The target is a Ppx/GppA phosphatase domain-containing protein from Burkholderiales: MALQRPSTPKRRSLPAAARPDPRREMLRDGLRQTVDHLKQRRADLIDAGTIADYVALNWLEWHGGSLRLTIVGGNVCKQMAPAAPTS

The starting design is a 92-residue minibinder: SNSSKMSAEEIAKELIKALESYGLSKEKLRKVLEILAKAGLDEGADKAVDKLDLDEDFKAVLKSIISKIKKLSPKEIKAFERLIKKAKAKAA

The two are predicted to dock like this:
């Protein structure tokens, strides 16, 4: 039995997050190198501000004595895979 | 090119941002800030960081910041210390 709902609560919309952002693009472009540094136990080679930005984006996380790639960050790396050239 | 050197304000913001991202108890946060405030003047800061119960990658991050602090001019070392003491007072 379908009943019409009388009111939908108005909620503040989520922030519009889909816009291109030069900082976010730079962070995306640097993520694979950052992961390589982490695999080599060279977190000292990564700017602390860059690490904090990756954590704020949920692309990296502090876990179990180390900084590691999240599922979200892994998806970002996959989006960076080069498309087949079609020139 | 201009210097690739960070200012005292930029380093302080980087440290605070990293500490907020990592998430420490108030007691550990104050202890880390105390160690880092004096890092430009106290050569024992790296050893003090090693004694903390923190993740090894985060200790490496703190030591990288200490290296940047040690490269500041004497005037900027004092500015950094003031900024960190102010942040430590807010952590109470």
């Amino acid at each position: 039995m379908a009943l019409q709902r009388p009111s939908t609560p108005k909620r503040r919309s989520l922030p519009a997050a889909a816009r291109p952002d030069p900082r976010r693009e730079m962070l995306r472009d640097g993520l694979r190198q950052t992961v390589d540094h982490l695999k080599q136990r060279r977190a000292d080679l990564i700017d602390a501000g860059t690490i904090a930005d990756y954590v704020a984006l949920n692309w990296l996380e502090w876990h179990g004595g180390s900084l590691r790639l999240t599922i979200v960050g892994g998806n970002v790396c996959k989006q960076m895979a080069p498309a087949a050239p079609t020139s | 090119s201009n210097s690739s050197k960070m200012s005292a304000e930029e380093i302080a913001k980087e440290l605070i941002k990293a500490l907020e991202s990592y998430g420490l108890s108030k007691e550990k946060l104050r202890k880390v800030l105390e160690i880092l405030a004096k890092a430009g003047l106290d050569e024992g800061a790296d050893k003090a960081v090693d004694k903390l119960d923190l993740d090894e990658d985060f200790k490496a991050v703190l030591k990288s910041i200490i290296s940047k602090i040690k490269k500041l001019s004497p005037k900027e070392i004092k500015a950094f210390e003031r900024l960190i003491k102010k942040a430590k007072a807010k952590a109470a």

The target site combines a helical region, bearing small alanines (Ala43, Ala48, Ala52) and acidic aspartates (Asp44, Asp47, Asp53), with strands and a turn running from Trp62 to Leu67. The binder faces it with helix 1, helix 4 and the loop before helix 4. All structures and effects here are computed predictions of the interface, untested by experiment. Every mutation is made in the binder, on the best design so far, called the baseline.

## Variant 1

Q: What do E14Q in helix 1 and I65L in helix 4 do?

A: The pair is computed to be favorable and joins the baseline. Binder Glu14 hydrogen-bonds to the backbone of target Ala48 but sits near the like charge of Asp47. Neutral Gln14 gives up that bond and only grazes the area, while Leu65 rests against target Ala48 more fully than isoleucine does. Less repulsion, better packing or both may account for the gain.

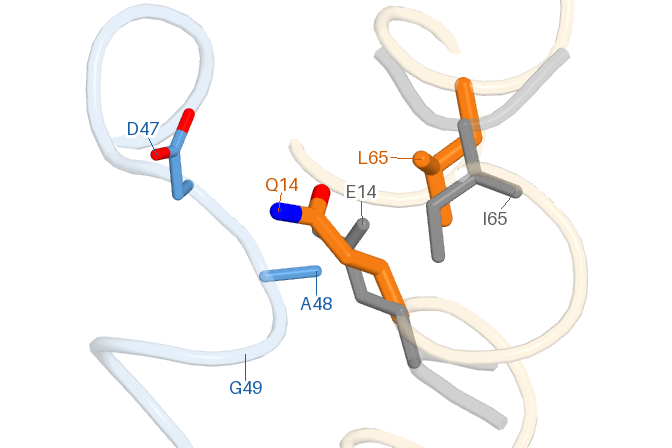
E14Q and I65L beside target Asp47, Ala48 and Gly49, with old side chains gray, new ones orange and target residues blue. In every panel, a dashed line is a polar contact in that particular model; the description keeps to bonds found in a majority of the models.

## Variant 2

Q: How does S21W in helix 1 fare with D57W in helix 4?

A: It is expected to hurt greatly, and the binder can no longer be placed reliably. In the baseline, Ser21 lies against target Ala52, while Asp57 forms a salt bridge with target Arg41 and a hydrogen bond to the Leu67 backbone. Tryptophan may be too bulky at either position, and it lacks aspartate's charge.

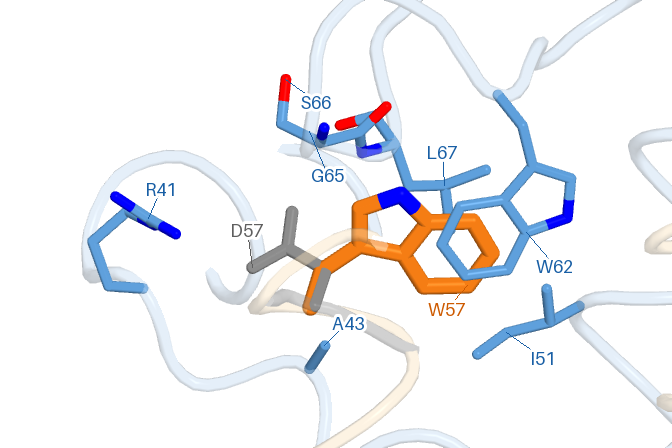
D57W laid onto the baseline pose, near target Arg41, Trp62 and Leu67.

## Variant 3

Q: What follows from Y22I in helix 1 and D55L in the loop?

A: The result is computed to be strongly unfavorable, with no dependable binding arrangement. Binder Tyr22 normally leans on target Trp62, and binder Asp55 hydrogen-bonds to the backbone of target Gly65. The replacements remove an aromatic ring and a polar group, and either loss could be responsible.

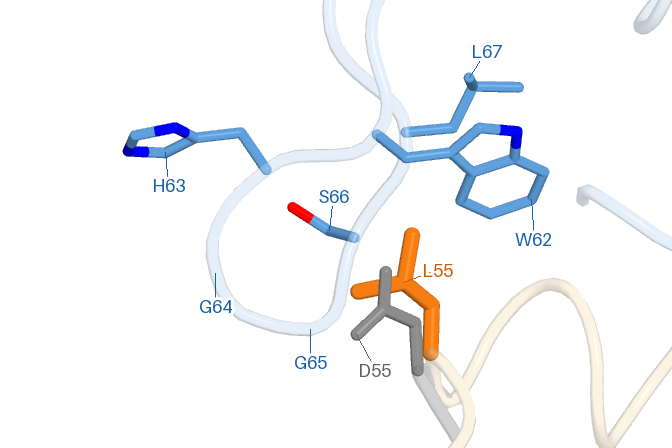
D55L laid onto the baseline pose, beside target Trp62 through Leu67.

## Variant 4

Q: What happens with Q14E in helix 1 and F58I in helix 4?

A: Together they are expected to hurt badly, leaving the binder's position uncertain. Glu14 returns a negative charge to the vicinity of target Asp47. Ile58 substitutes a branched side chain for the flat ring that meets target Trp62. The two effects cannot be separated here.

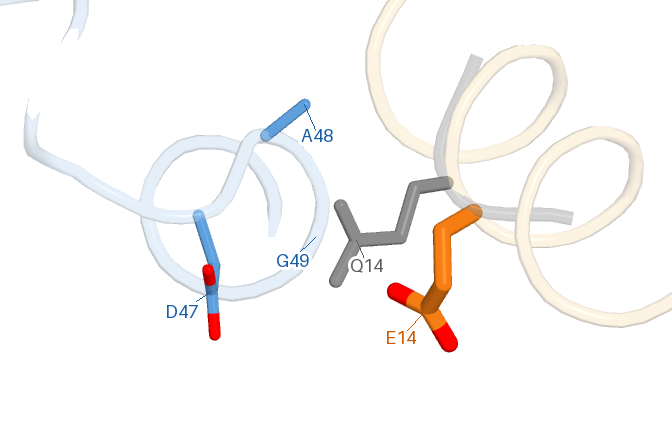
Q14E laid onto the baseline pose, near target Asp47, Ala48 and Gly49.

## Variant 5

Q: What is the effect of D46A in helix 3 with A60L in helix 4?

A: This variant is computed to be strongly favorable, and both mutations carry forward. Binder Ala60 scarcely reaches target Asp44, whereas Leu60 covers both Ala43 and Asp44. Binder position 46 has no lasting target contact before or after. The added nonpolar packing is the likelier explanation, although an indirect contribution from D46A remains possible.

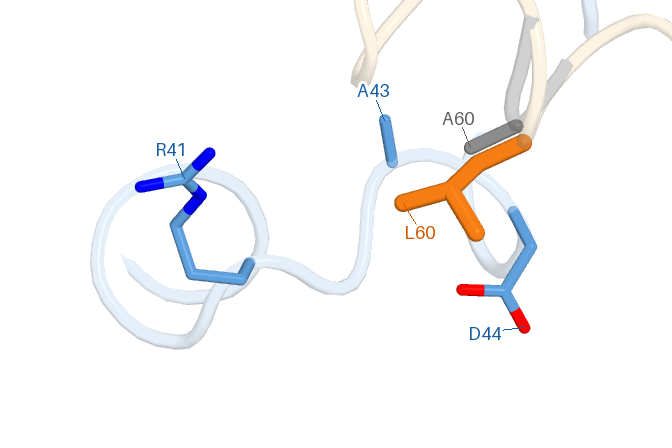
A60L beside target Arg41, Ala43 and Asp44.

## Variant 6

Q: How do F58Y and S64F, both in helix 4, affect the design?

A: They are expected to hurt severely, and no trustworthy complex emerges. Binder Ser64 sits against target Asp44 and hydrogen-bonds to its backbone, which a phenylalanine side chain cannot do. Tyr58 adds a hydroxyl to the ring facing target Trp62. A lost bond, crowding or a buried polar group could each contribute.

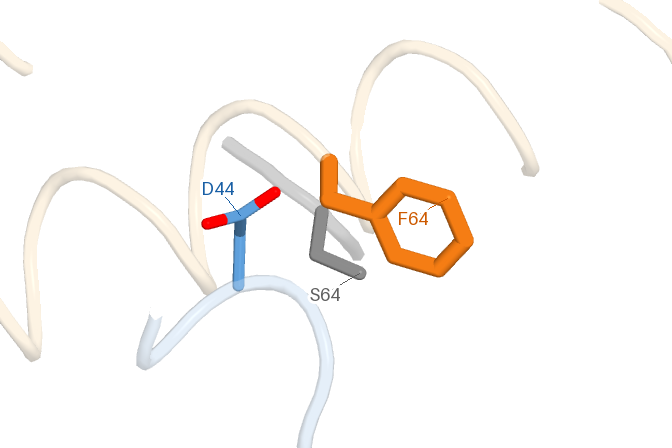
S64F laid onto the baseline pose, next to target Asp44.

## Variant 7

Q: What does S21K in helix 1 do alone?

A: It is computed to be highly unfavorable, and the binding geometry becomes unclear. The small binder Ser21 fits closely against target Ala52. Lysine might seem suited to an acidic target, but this particular spot probably has too little room for a long, charged side chain.

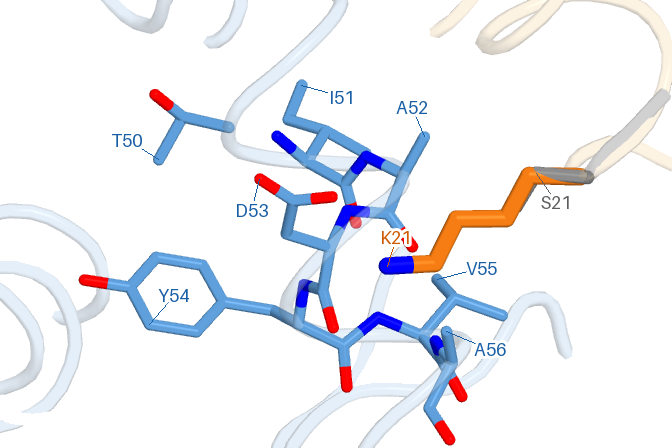
S21K laid onto the baseline pose, near target Ile51, Ala52 and Val55.

## Variant 8

Q: What comes of A18D in helix 1?

A: The mutation is expected to hurt greatly, with the binder's placement left in doubt. Binder Ala18 only brushes target Ala48 and Ala52, so there is little contact to lose. More likely, aspartate forces a charge against a nonpolar patch, where it would shed water without gaining a partner.

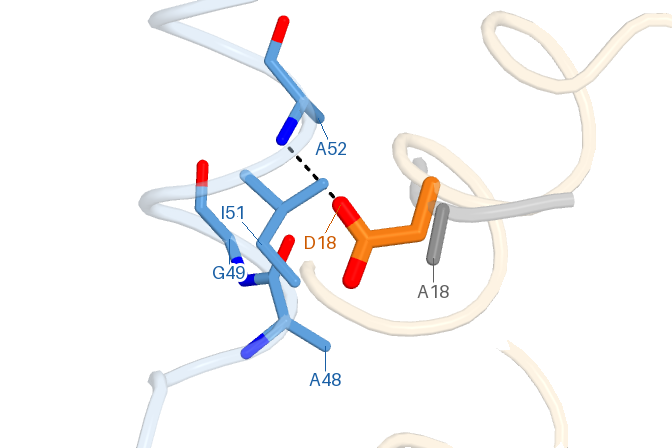
A18D beside target Ala48, Gly49, Ile51 and Ala52.

## Variant 9

Q: How does the design respond to F58M and V61K in helix 4?

A: The combination is computed to be very unfavorable and yields no reliable docking. Binder Val61 ordinarily nestles against target Ala43 and Ala48, a nonpolar setting that probably suits lysine poorly. Met58 also puts a flexible chain in place of the ring beside target Trp62, so neither mutation can be singled out.

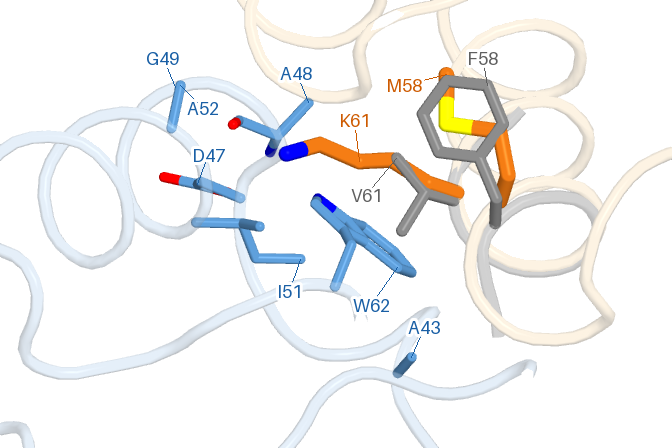
V61K and F58M laid onto the baseline pose, near target Ala43, Ala48 and Trp62.

## Variant 10

Q: What if F58Y is paired with K68L, farther along helix 4?

A: This is expected to hurt badly, and the predicted complex is unreliable. Leu68 cannot keep the salt bridge between binder Lys68 and target Asp47. Tyr58 may also fit poorly against target Trp62, but it again comes with another mutation, so its own cost is unknown.

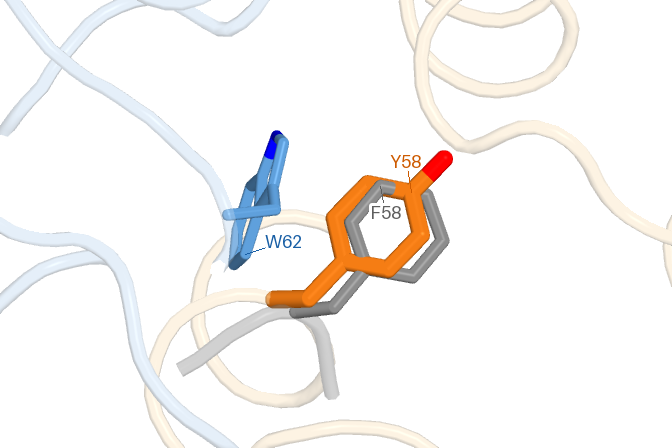
F58Y laid onto the baseline pose, next to target Trp62.

## Variant 11

Q: What do Q14E and S21K do together in helix 1?

A: They are computed to be strongly unfavorable, giving no clear binding mode. In the baseline, Gln14 touches target Gly49 and Ser21 touches target Ala52. S21K is already damaging alone and could explain the result. Balancing its charge with Glu14 brings no rescue.

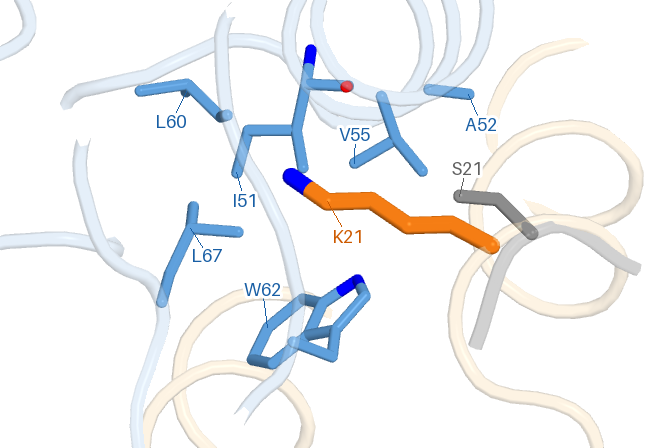
S21K laid onto the baseline pose, near target Ala52, Val55 and Trp62.

## Variant 12

Q: How does F58L in helix 4 fare with I77K in helix 5?

A: The pair is expected to hurt a great deal. Yet binder Leu58 still meets target Trp62, and position 77 has no persistent target contact in either form. The binder even gains contacts: Gln14 with target Ala48, Val61 with target Ile51, and a hydrogen bond from Ser21 to target Trp62. The contacts do not explain the loss. Leucine may be a poor substitute for the ring, or Lys77 may unsettle the binder's fold.

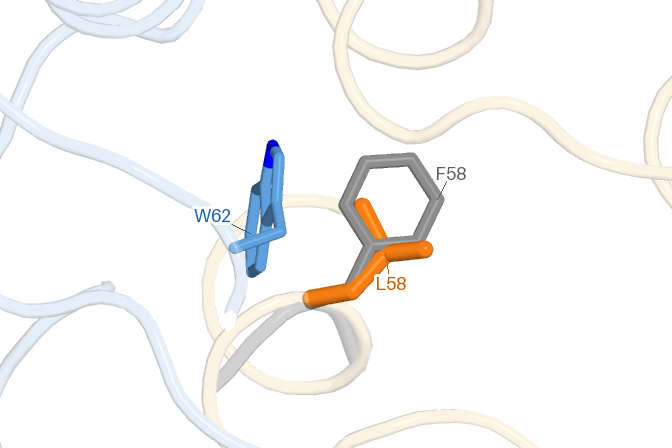
F58L beside target Trp62.

## Variant 13

Q: What results from K17E in helix 1 and L60W in helix 4?

A: The variant is computed to be highly unfavorable, with no settled position on the target. Binder Lys17 lies along target Ala52 and forms a salt bridge with Asp53, which glutamate would tend to repel. Trp60 may also overfill the space that leucine occupies against target Ala43 and Asp44.

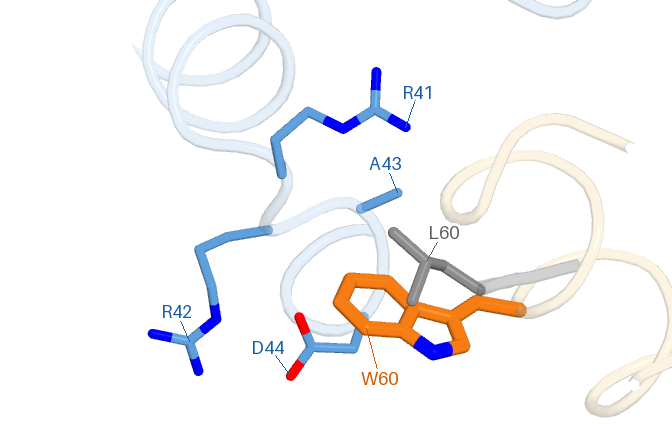
L60W beside target Arg41, Arg42, Ala43 and Asp44.

## Variant 14

Q: What about K17N in helix 1 with D57M in helix 4?

A: These are expected to hurt severely, and the interface cannot be modelled with confidence. Neutral Asn17 forfeits the salt bridge to target Asp53. Methionine is a poor replacement for binder Asp57 as a hydrogen-bond partner of the target Leu67 backbone. Either polar link may matter for positioning the binder.

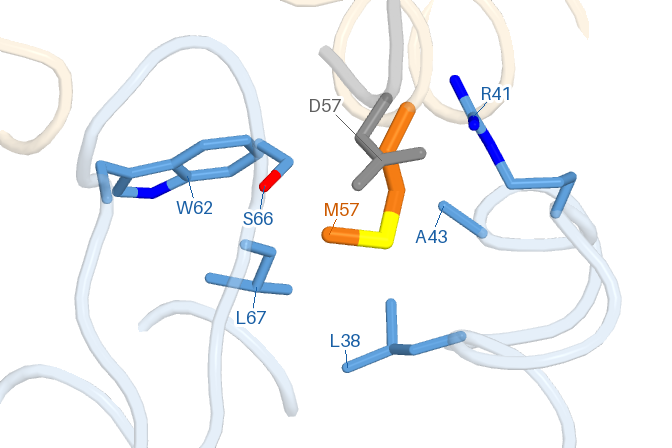
D57M laid onto the baseline pose, near target Ala43, Trp62, Ser66 and Leu67.

## Variant 15

Q: What does the loop mutation D55N do alone?

A: It is expected to help and enters the baseline. At this stage binder Asp55 simply rests against target Gly65. Asn55 touches target Trp62, Gly65 and Ser66 and hydrogen-bonds to the backbones of Gly64 and Ser66. Its amide can donate hydrogen bonds as well as accept them, which probably suits the turn's exposed backbone. Elsewhere, target Trp62 gains a hydrogen bond from binder Ser21 and loses contact with binder Asp57.

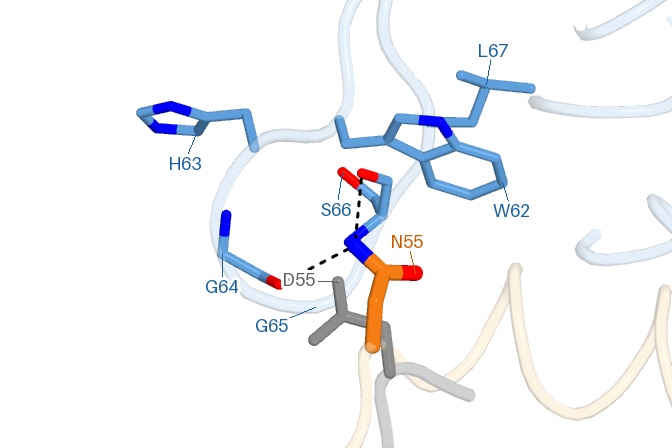
D55N beside target Trp62, Gly64, Gly65 and Ser66.

## Variant 16

Q: What is the effect of F58D in helix 4?

A: It is computed to be very unfavorable, and no convincing complex forms in the prediction. A small, charged group replaces the binder ring that lies against target Trp62. This single mutation shows that position 58 matters in itself. A need for a nonpolar aromatic ring would also fit the variants carrying isoleucine, tyrosine, methionine and leucine there.

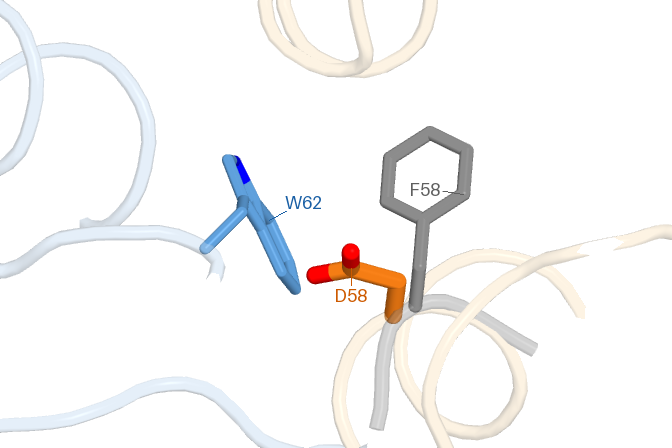
F58D laid onto the baseline pose, next to target Trp62.

## Variant 17

Q: How does E56Y in helix 4 fare?

A: It is computed to be roughly neutral, so the baseline keeps Glu56. That glutamate only skims target Gly65, while tyrosine reaches target Arg41. The new contact brings no clear benefit, perhaps because it lies at the exposed rim of the interface.

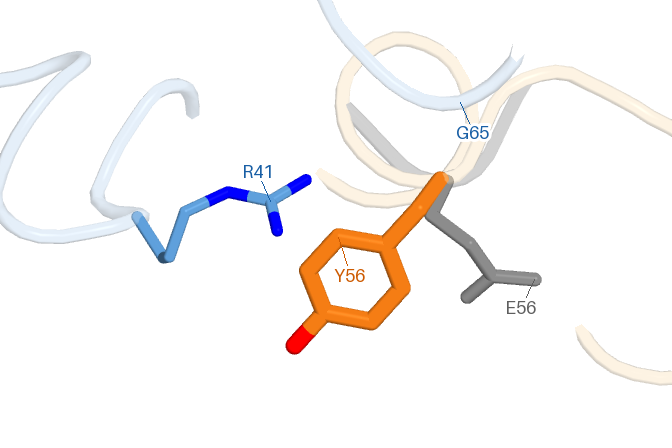
E56Y beside target Arg41 and Gly65.

## Variant 18

Q: What happens with K17A in helix 1 and D57H in helix 4?

A: The pair is expected to hurt greatly, leaving the binder's orientation unresolved. Ala17 cannot form the salt bridge to target Asp53. Binder Asp57 tucks against target Ala43, Ser66 and Leu67 and bonds to the Leu67 backbone, an arrangement that a histidine ring may disturb. Either mutation could be the cause.

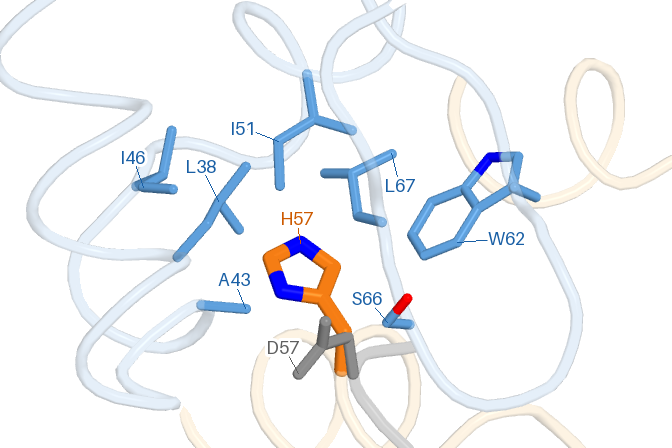
D57H laid onto the baseline pose, near target Ala43, Ser66 and Leu67.

## The resulting design

The best design overall is variant 15: SNSSKMSAEEIAKQLIKALESYGLSKEKLRKVLEILAKAGLDEGAAKAVDKLDLNEDFKLVLKSLISKIKKLSPKEIKAFERLIKKAKAKAA

It carries E14Q, D46A, D55N, A60L and I65L. Together these are computed to be strongly favorable relative to the start, and the interface is predicted with confidence.

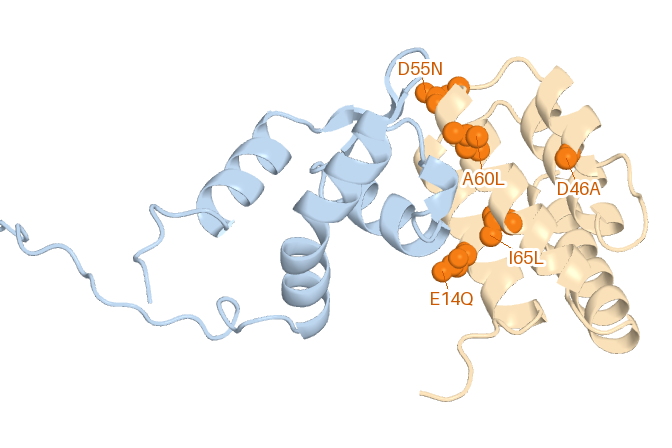
The whole final complex, with the target pale blue, the binder pale orange and side chains that differ from the start as orange spheres.

## What this target wants

The predictions favor a nonpolar center, with binder Phe58 and Tyr22 against target Trp62, and binder Leu60, Val61 and Leu65 over the target surface around Ala43 and Ala48. Where helix 1 approaches target Ala52, they favor small residues, Ala18 and Ser21.

Around that center they favor matched polar groups. Binder Asn55 bonds to the backbone of the target's turn, and its advantage over aspartate is the only gain traced to a single mutation. Binder Asp57 and Ser64 bond to the target backbone at Leu67 and Asp44, while binder Lys17 and Lys68 pair with target Asp53 and Asp47. Neutral Gln14 avoids placing another acid near target Asp47.

The clearest things to avoid, according to the predictions, are aspartate at binder position 18 or 58 and lysine at 21. Paired mutations also suggest, less certainly, avoiding large aromatics at 21, 57, 60 and 64, a charge at 61, any replacement of Phe58, and the loss of either lysine salt bridge.